Target, an HTH hxlR-type domain-containing protein: MSVNCKSSYNCPVEATIDLIGGKYKSVILWHLMGKTLRYSELHKLVPKATDKMLAQQLRELENDGLINRKVYPVVPPKTEYSLTDFGNTLAPILDAMCDWGTVYLDEVNILPTCCKSQK

Starting nanobody, numbered sequentially along its chain: QVQLVESGGGSVQAGGSLRLSCAASGNDVGELYIGWFRQGPGKEREGVASIDISNGITYYTDSVKGRFTISQDNAKNTIYLQMNSLKPEDTAMYFCAGWRPEGDVSPDSSDYAYWGRGTQVTVSS

Co-folded model of the target and the binder:
Amino acid sequence: MSVNCKSSYNCPVEATIDLIGGKYKSVILWHLMGKTLRYSELHKLVPKATDKMLAQQLRELENDGLINRKVYPVVPPKTEYSLTDFGNTLAPILDAMCDWGTVYLDEVNILPTCCKSQK
Amino acid sequence: QVQLVESGGGSVQAGGSLRLSCAASGNDVGELYIGWFRQGPGKEREGVASIDISNGITYYTDSVKGRFTISQDNAKNTIYLQMNSLKPEDTAMYFCAGWRPEGDVSPDSSDYAYWGRGTQVTVSS
């Protein structure tokens, strides 16, 4: 479990946001449920993220103990990501986010490219 | 935003030496791994050597261990590949590439790594 410099919370939701908030963290975690993915595979699943942003989000998730990063020390390098046991405890939250988002997108007539079909 | 420029290629007899340079410029260059790749005639591009800019740890493919040395000059943002005891099999176009430690490099993900234009190395017998 990484150390968070923020030492107090007014609401428990703030702690959750500190861990999985940000532009892409929840989406990354969702795609890793039940999977081990290469960096390149993750980038294809989060195409709106710049390389710098995706790398930063992954570093933060690793530092917070939510994902494992495995680097094979070969040339060219190979990097794989998976959820930790702690990261897997977020599954009910991620499922709820997907369920709520699915209903919302249906109401505004937008077709998603993922969710549920990738579980 | 990141530019990589190789130099130092040329022709040399077997047993000779060459030193390749990769000059890196642009934003966040100090956060990257830098590595050398090569593509020989009729072959796929392969990794040769890499260095983690932040800690200086180096990696080499088996075919060049003991003969090639990758190093850095932090003052110039330049990565060198010293190639000794060159063999005709080392003949290839050599490319410098940069990528973030959280990522990886492959031909199908070249949009997420920075590549130089390459420099030719030819080793005659």

Nothing here is measured in a laboratory: all structures and effects on binding are a model's predictions.

## Round 1: positions 33 and 107

The nanobody's Tyr33 grazes target Arg69, while its Pro107 has no steady contact. What does p.Tyr33Ile/p.Pro107Ser do?

Prediction: The variant is predicted to bind more weakly and cannot be placed reliably on the target, so contacts offer no explanation. The starting nanobody remains the parent sequence, on which the next edits are made.

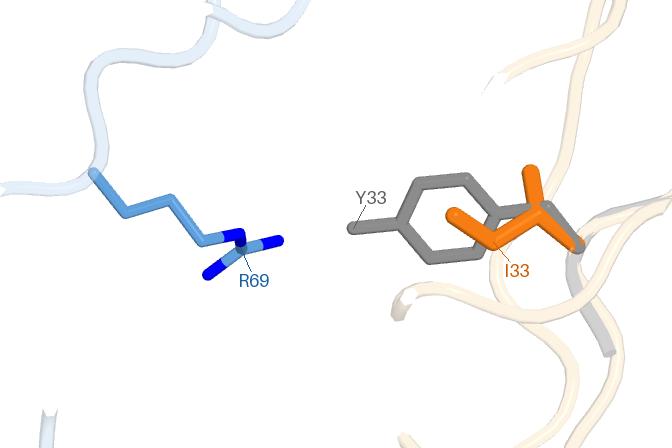
Overlaid on the earlier pose, p.Tyr33Ile is shown near target Arg69, with the old side chain gray, the new one orange and the target blue. In every panel, a dashed line is a polar contact in that particular model; the discussion ignores those that don't recur across predictions.

## Round 2: positions 53 and 103

Binder Ile53 has no steady partner, and Gly103, in CDR3, makes a backbone hydrogen bond to target Thr79. How does p.Ile53Leu/p.Gly103Ala fare?

Prediction: Predicted binding is weaker, with no dependable pose. Both edits are chemically modest, and neither can be blamed alone.

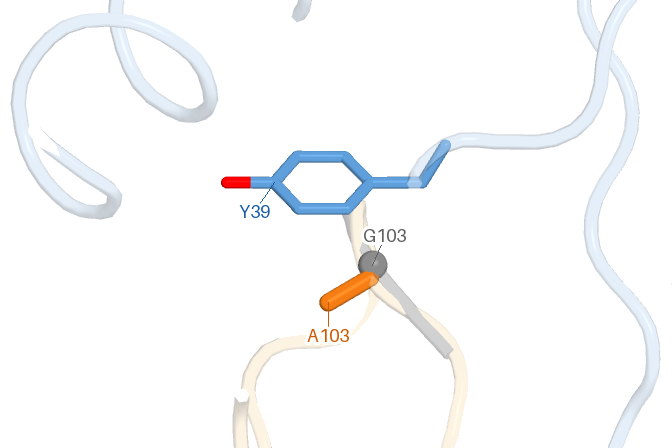
The edit p.Gly103Ala is shown beside target Tyr39.

## Round 3: positions 101, 103 and 104

The backbones of binder Pro101 and Gly103 hydrogen-bond to target Arg69 and Thr79 respectively, and binder Asp104 forms a salt bridge with target Arg38. What follows from p.Pro101Thr/p.Gly103Ser/p.Asp104Asn?

Prediction: This design is predicted to bind more weakly, and its placement is uncertain. Losing aspartate's charge or proline's rigidity may contribute.

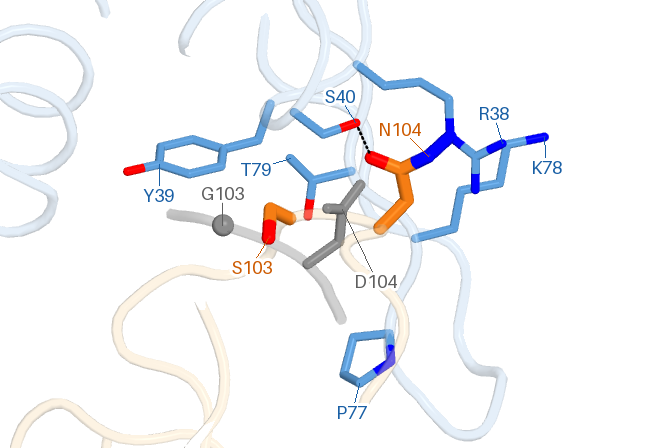
The edits p.Gly103Ser/p.Asp104Asn appear with target Arg38, Tyr39 and Thr79.

## Round 4: positions 50, 103 and 105

Binder Ser50 brushes target Val75, Gly103 bonds to target Thr79, and Val105 skims target Pro76 and Pro77. What about p.Ser50Asp/p.Gly103Pro/p.Val105Ala?

Prediction: Weaker binding is predicted, without a clear pose. Proline lacks a backbone hydrogen to donate, and aspartate may suit the nonpolar surroundings poorly.

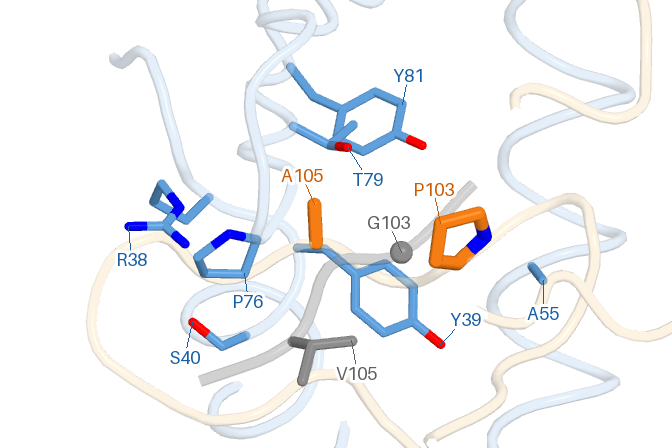
On the earlier pose, p.Gly103Pro/p.Val105Ala is drawn with target Tyr39, Pro76 and Thr79.

## Round 5: positions 28, 50 and 103

Binder Asp28 pairs with target Lys52, Ser50 grazes target Val75, and Gly103 bonds to target Thr79. Where does p.Asp28Asn/p.Ser50Gly/p.Gly103Phe lead?

Prediction: The nanobody is predicted to bind more weakly, with its pose unresolved. The missing charge or the bulky new ring could be responsible.

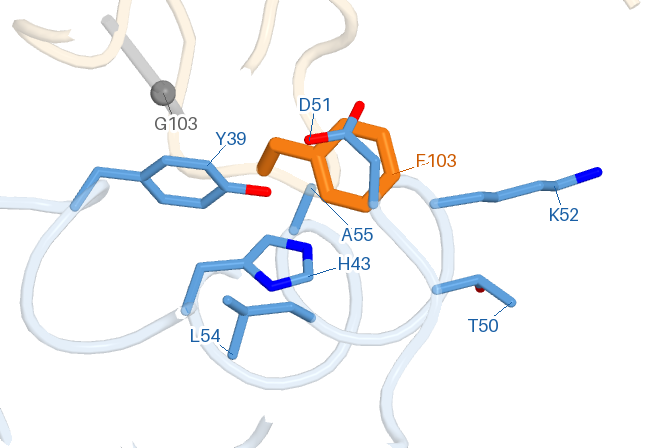
The edit p.Gly103Phe is laid onto the earlier pose near target Tyr39, Asp51 and Ala55.

## Round 6: positions 50 and 101

Binder Ser50 just reaches target Val75, and the Pro101 backbone bonds to target Arg69. What is the effect of p.Ser50Glu/p.Pro101Arg?

Prediction: Predicted binding is weaker, and no trustworthy pose emerges. Glutamate may be costly beside a nonpolar loop, as may arginine near another positive charge.

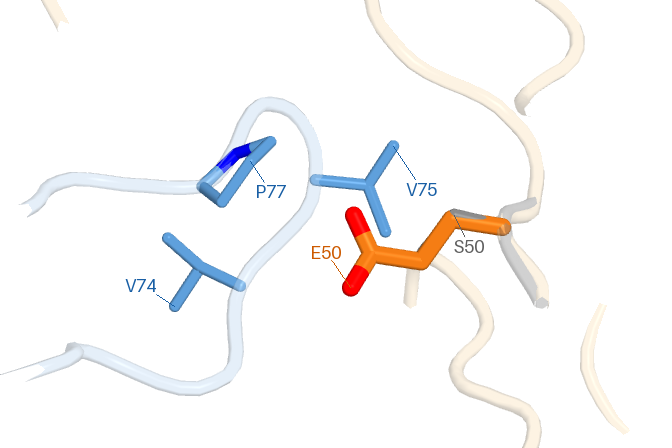
Superimposed on the earlier pose, p.Ser50Glu appears with target Val74, Val75 and Pro77.

## Round 7: positions 100, 103 and 104

Binder Arg100 lies against target Asp51, Lys52 and Ala55, forming a salt bridge with the first. Gly103 bonds to target Thr79, and Asp104 pairs with target Arg38. How does p.Arg100Glu/p.Gly103Ile/p.Asp104Val compare?

Prediction: It is predicted to bind more weakly and has no reliable placement, plausibly because two salt-bridging side chains are replaced. The parent sequence is still the starting one.

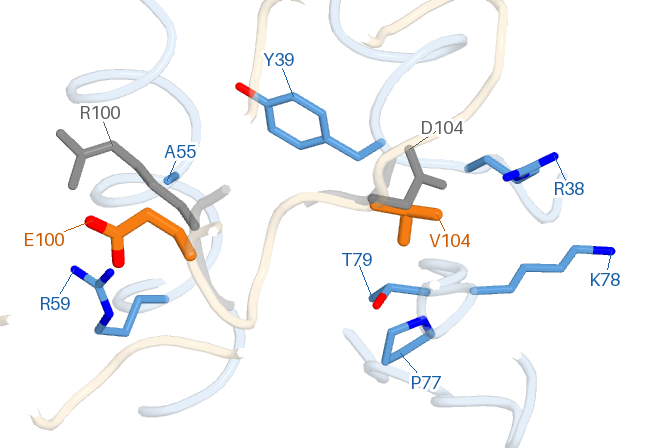
The edits p.Arg100Glu/p.Asp104Val are shown with target Arg38, Ala55 and Arg59.

## Round 8: positions 100 and 103

With binder Arg100 still paired with target Asp51 and Gly103 bonded to target Thr79, what does p.Arg100Leu/p.Gly103Ile do?

Prediction: Predicted binding is stronger, and this becomes the parent sequence. Leu100 rests on target Ala55 and Ile103 on target Tyr39, suggesting that nonpolar contact repays the lost salt bridge. Ile103 was also in round 7, so that setback probably involves Glu100, Val104 or both.

Elsewhere, binder Glu31 gains a salt bridge to target Arg59, binder Tyr59 reaches target Val71, and Asp104 hydrogen-bonds to target Thr79. Binder Asp28 and Tyr112 let go of target Lys52 and His43 respectively.

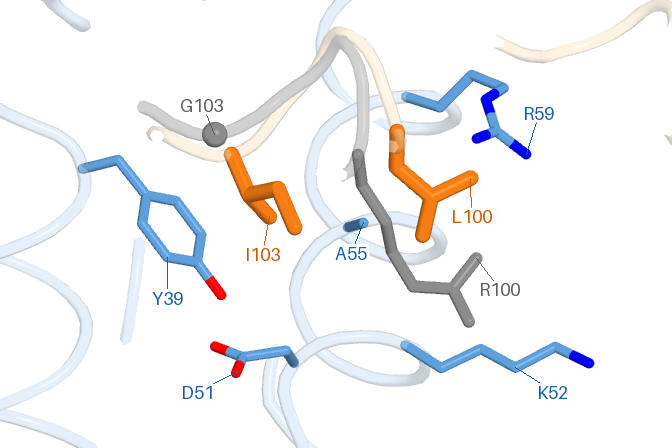
The edits p.Arg100Leu/p.Gly103Ile appear with target Tyr39, Asp51 and Ala55.

## Round 9: positions 59 and 102

Binder Tyr59 covers target Val71, Pro73 and Pro77. Binder Glu102 touches target Ala55, forms a salt bridge with target Arg59 and bonds through its backbone to target Tyr81. What comes of p.Tyr59Met/p.Glu102Ile?

Prediction: Far weaker binding is predicted, with no credible pose. Removing an aromatic surface and a charge pair together may strip away two anchors.

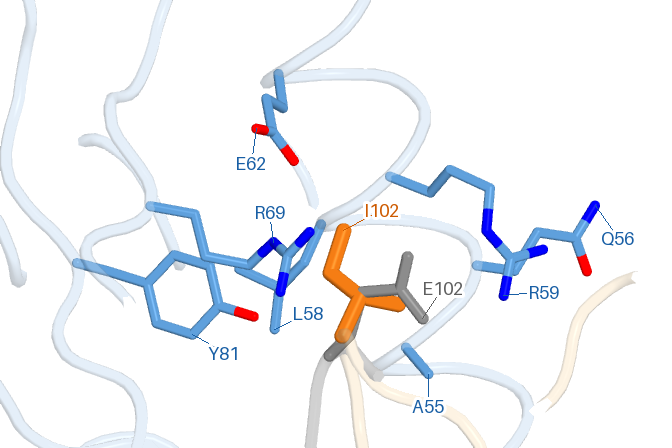
On the earlier pose, p.Glu102Ile is shown among target Ala55, Arg59 and Tyr81.

## Round 10: positions 105 and 112

Binder Val105 now sits against target Pro76, and Tyr112 against target Asp51. How does p.Val105Leu/p.Tyr112Asn fare?

Prediction: The variant is predicted to bind more tightly, and both edits are kept. Each new side chain retains its predecessor's partner. Binder Trp99 loses target Pro77, while binder Asp111 is no longer close to target Asp51. Relief of that repulsion may help, as may leucine's larger nonpolar surface.

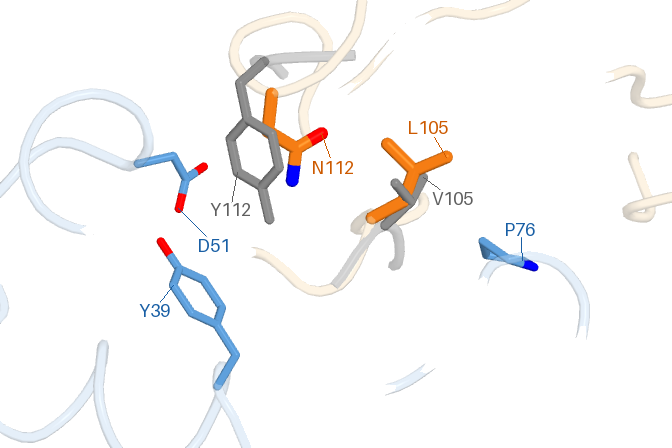
The edits p.Val105Leu/p.Tyr112Asn are drawn with target Tyr39, Asp51 and Pro76.

## Round 11: positions 31, 100 and 102

Binder Glu31 and Glu102 both pair with target Arg59, and Leu100 meets target Ala55. What happens with p.Glu31Val/p.Leu100Ile/p.Glu102Asp?

Prediction: Predicted binding is much weaker. Val31 has no steady partner, Ile100 shifts to target Asp51, and Asp102 moves to target Arg38, Tyr39 and Ser40. Binder Pro101 and Asp104 each lose a hydrogen bond, suggesting that CDR3 settles differently without the two original salt bridges.

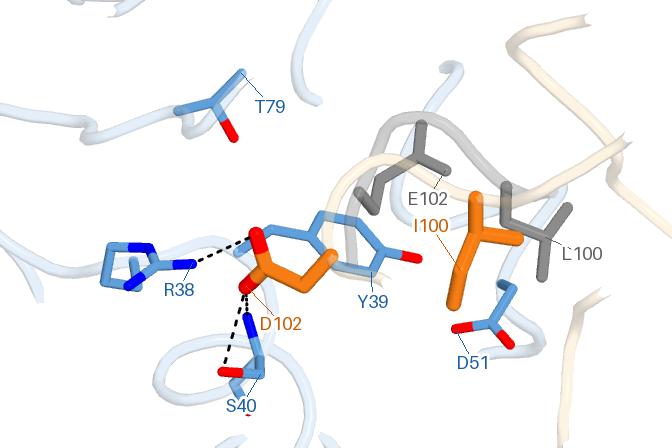
With the old binder laid onto the new pose, p.Leu100Ile/p.Glu102Asp appears beside target Arg38, Tyr39 and Asp51.

## Round 12: positions 50 and 102

Binder Ser50 lightly touches target Val75 and Pro77, while Glu102 engages target Ala55, Arg59 and Tyr81. What does p.Ser50Asp/p.Glu102Asp bring?

Prediction: The design is predicted to bind far more weakly. Asp50 meets target Pro77, and Asp102 pairs with target Arg69 instead of Arg59. Binder Asp28 regains its salt bridge, but Glu31 loses its own, Pro101 loses its hydrogen bond and Leu100 leaves target Ala55. Aspartate, one carbon shorter than glutamate, may lack the reach needed at 102.

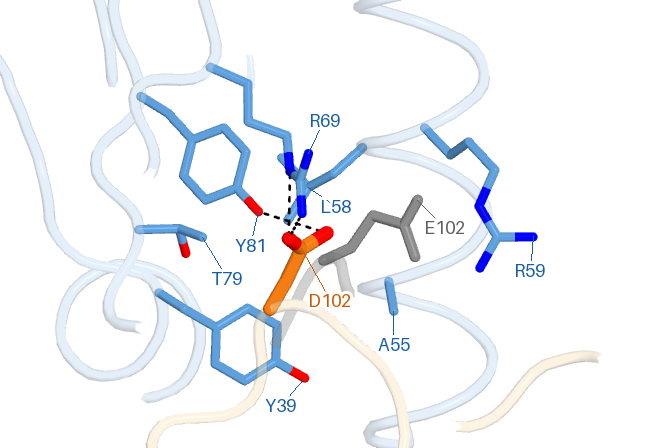
The edit p.Glu102Asp is shown with target Arg59, Arg69 and Tyr81.

## Round 13: positions 33, 59 and 100

Binder Tyr33 leans on target Pro77, Tyr59 on target Val71, Pro73 and Pro77, and Leu100 on target Ala55. How does p.Tyr33Ala/p.Tyr59Phe/p.Leu100Val compare?

Prediction: Weaker binding is predicted. Phe59 keeps all three partners, but Ala33 has none and Val100 only skims target Ala55 and Arg59. The two shortened side chains are the likelier cause, despite added contacts from binder Trp99 and Ile103.

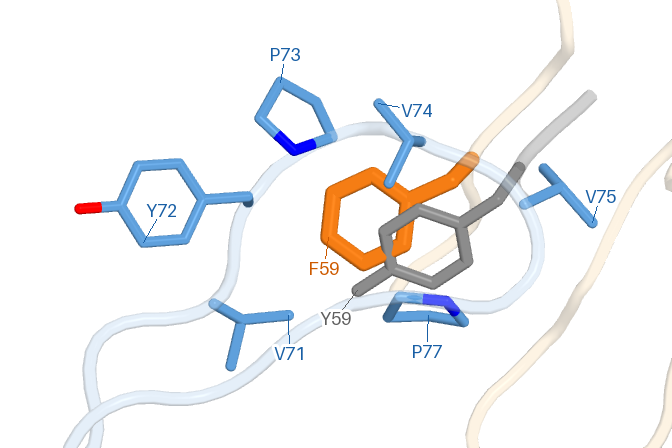
The edit p.Tyr59Phe appears with target Val71, Pro73 and Pro77.

## Round 14: positions 103 and 109

Binder Ile103 rests against target Tyr39, and Ser109 has no lasting contact. What about p.Ile103Phe/p.Ser109Gly?

Prediction: Predicted binding is far weaker. Phe103 spreads across target Tyr39, Asp51 and Ala55, while binder Leu100 loses target Ala55 and Asp104 loses a hydrogen bond to target Thr79. The ring may crowd its neighbours, though glycine could also loosen the loop.

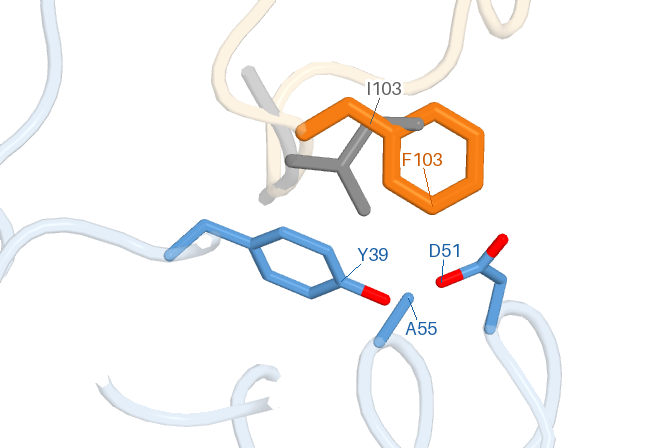
The edit p.Ile103Phe is drawn beside target Tyr39, Asp51 and Ala55.

## Round 15: positions 29, 106 and 108

Binder Val29, Ser106 and Asp108 make no steady contact with the target. What does p.Val29Ile/p.Ser106Asp/p.Asp108Ser do?

Prediction: The nanobody is predicted to bind more tightly, and all three edits join the parent sequence. The new residues have no steady partners either, so contacts do not explain the gain.

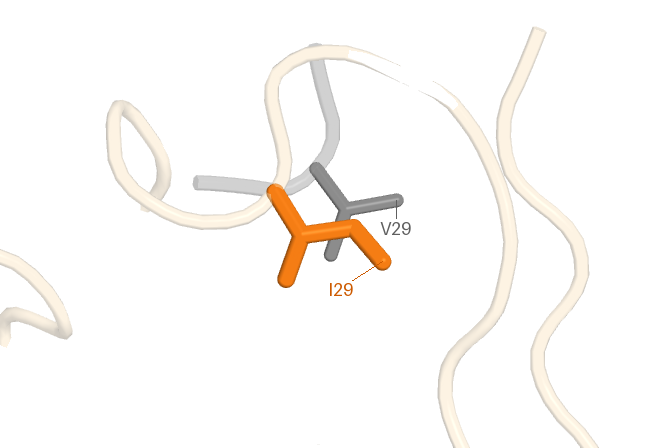
The edit p.Val29Ile is shown with no target residue near enough to draw.

## Round 16: positions 50, 102 and 105

Binder Ser50 brushes target Val75 and Pro77, and Leu105 touches target Pro76. Glu102 pairs with target Arg59 but lies near the like-charged target Glu62. What follows from p.Ser50His/p.Glu102Ser/p.Leu105Phe?

Prediction: Much weaker binding is predicted, and the pose is uncertain. Losing the salt bridge may outweigh any relief from repulsion, although the two new rings could also interfere.

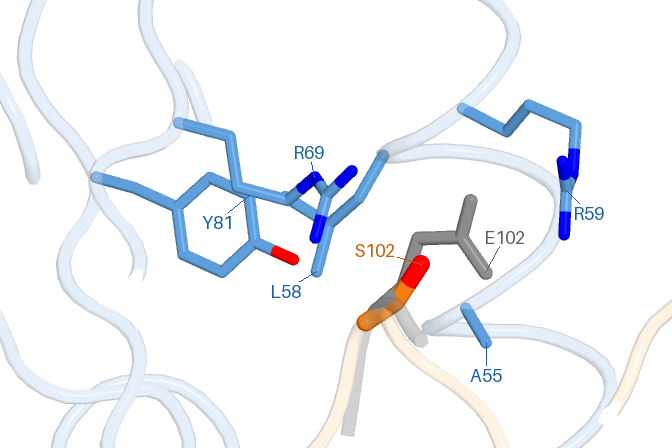
The edit p.Glu102Ser appears among target Ala55, Arg59 and Tyr81.

## Round 17: positions 30 and 31

In CDR1, Gly30 has no steady partner and Glu31 pairs with target Arg59. How does p.Gly30Ser/p.Glu31Asp fare?

Prediction: Predicted binding is essentially unchanged, and the parent sequence stays. Ser30 finds no partner and Asp31 only grazes target Arg59, suggesting that this salt bridge is a minor contributor.

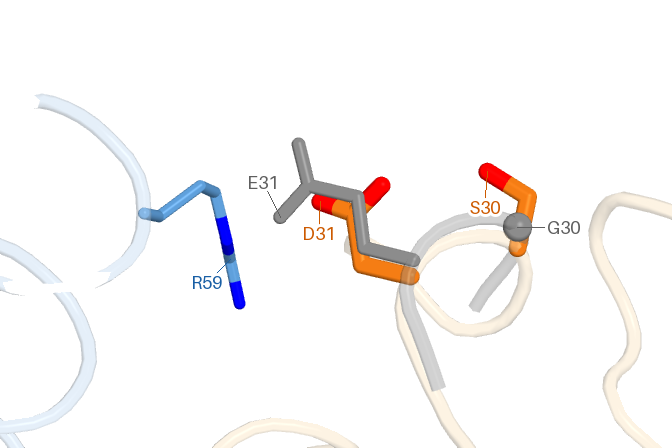
The edits p.Gly30Ser/p.Glu31Asp are shown with target Arg59.

## Round 18: positions 33 and 112

Binder Tyr33 lies against target Pro77, and Asn112 against target Asp51. What is the effect of p.Tyr33Val/p.Asn112Tyr?

Prediction: This variant is predicted to bind more weakly. Tyr112 keeps target Asp51, which binder Ile103 now also touches, but Val33 has no steady contact. As in round 13, losing the ring at 33 may matter, though neither round isolates it.

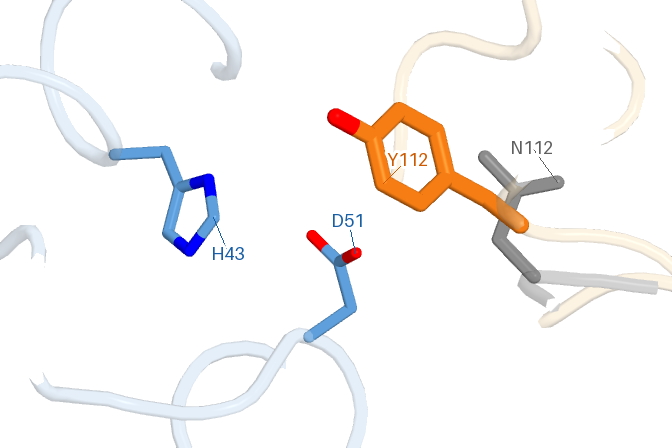
The edit p.Asn112Tyr is drawn with target His43 and Asp51.

## What the predictions favor

The best design carries the edits of rounds 8, 10 and 15. It is predicted to bind far more tightly than the starting nanobody, with a confidently modelled interface.

Final sequence: QVQLVESGGGSVQAGGSLRLSCAASGNDIGELYIGWFRQGPGKEREGVASIDISNGITYYTDSVKGRFTISQDNAKNTIYLQMNSLKPEDTAMYFCAGWLPEIDLDPSSSDNAYWGRGTQVTVSS

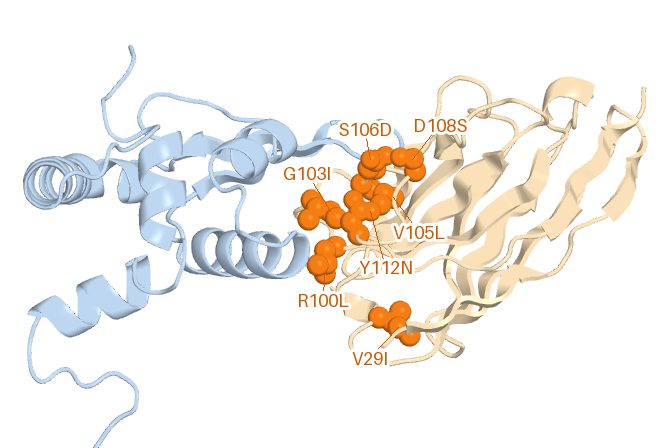
The final complex shows the target in pale blue and the binder in pale orange, with side chains that differ from the start as orange spheres.

The predictions favor a CDR3 that combines charge pairs with medium-sized nonpolar side chains. Binder Glu102 and Asp104 pair with target Arg59 and Arg38, while Leu100 and Ile103 cover target Ala55 and Tyr39. Hydrogen bonds from binder Pro101, Glu102 and Asp104 tie the loop to the target's strands.

Around that core, they favor aromatic or nonpolar groups (binder Tyr33, Phe37, Tyr59, Trp99 and Leu105) against the target's proline-rich loop, and neutral Asn112 beside target Asp51.

Because edits always come in groups, single-position lessons remain inferences. The predictions argue against shortening or neutralizing binder Glu102, removing the charge at 104, shrinking Tyr33, putting phenylalanine at 103 or placing an acid at 50.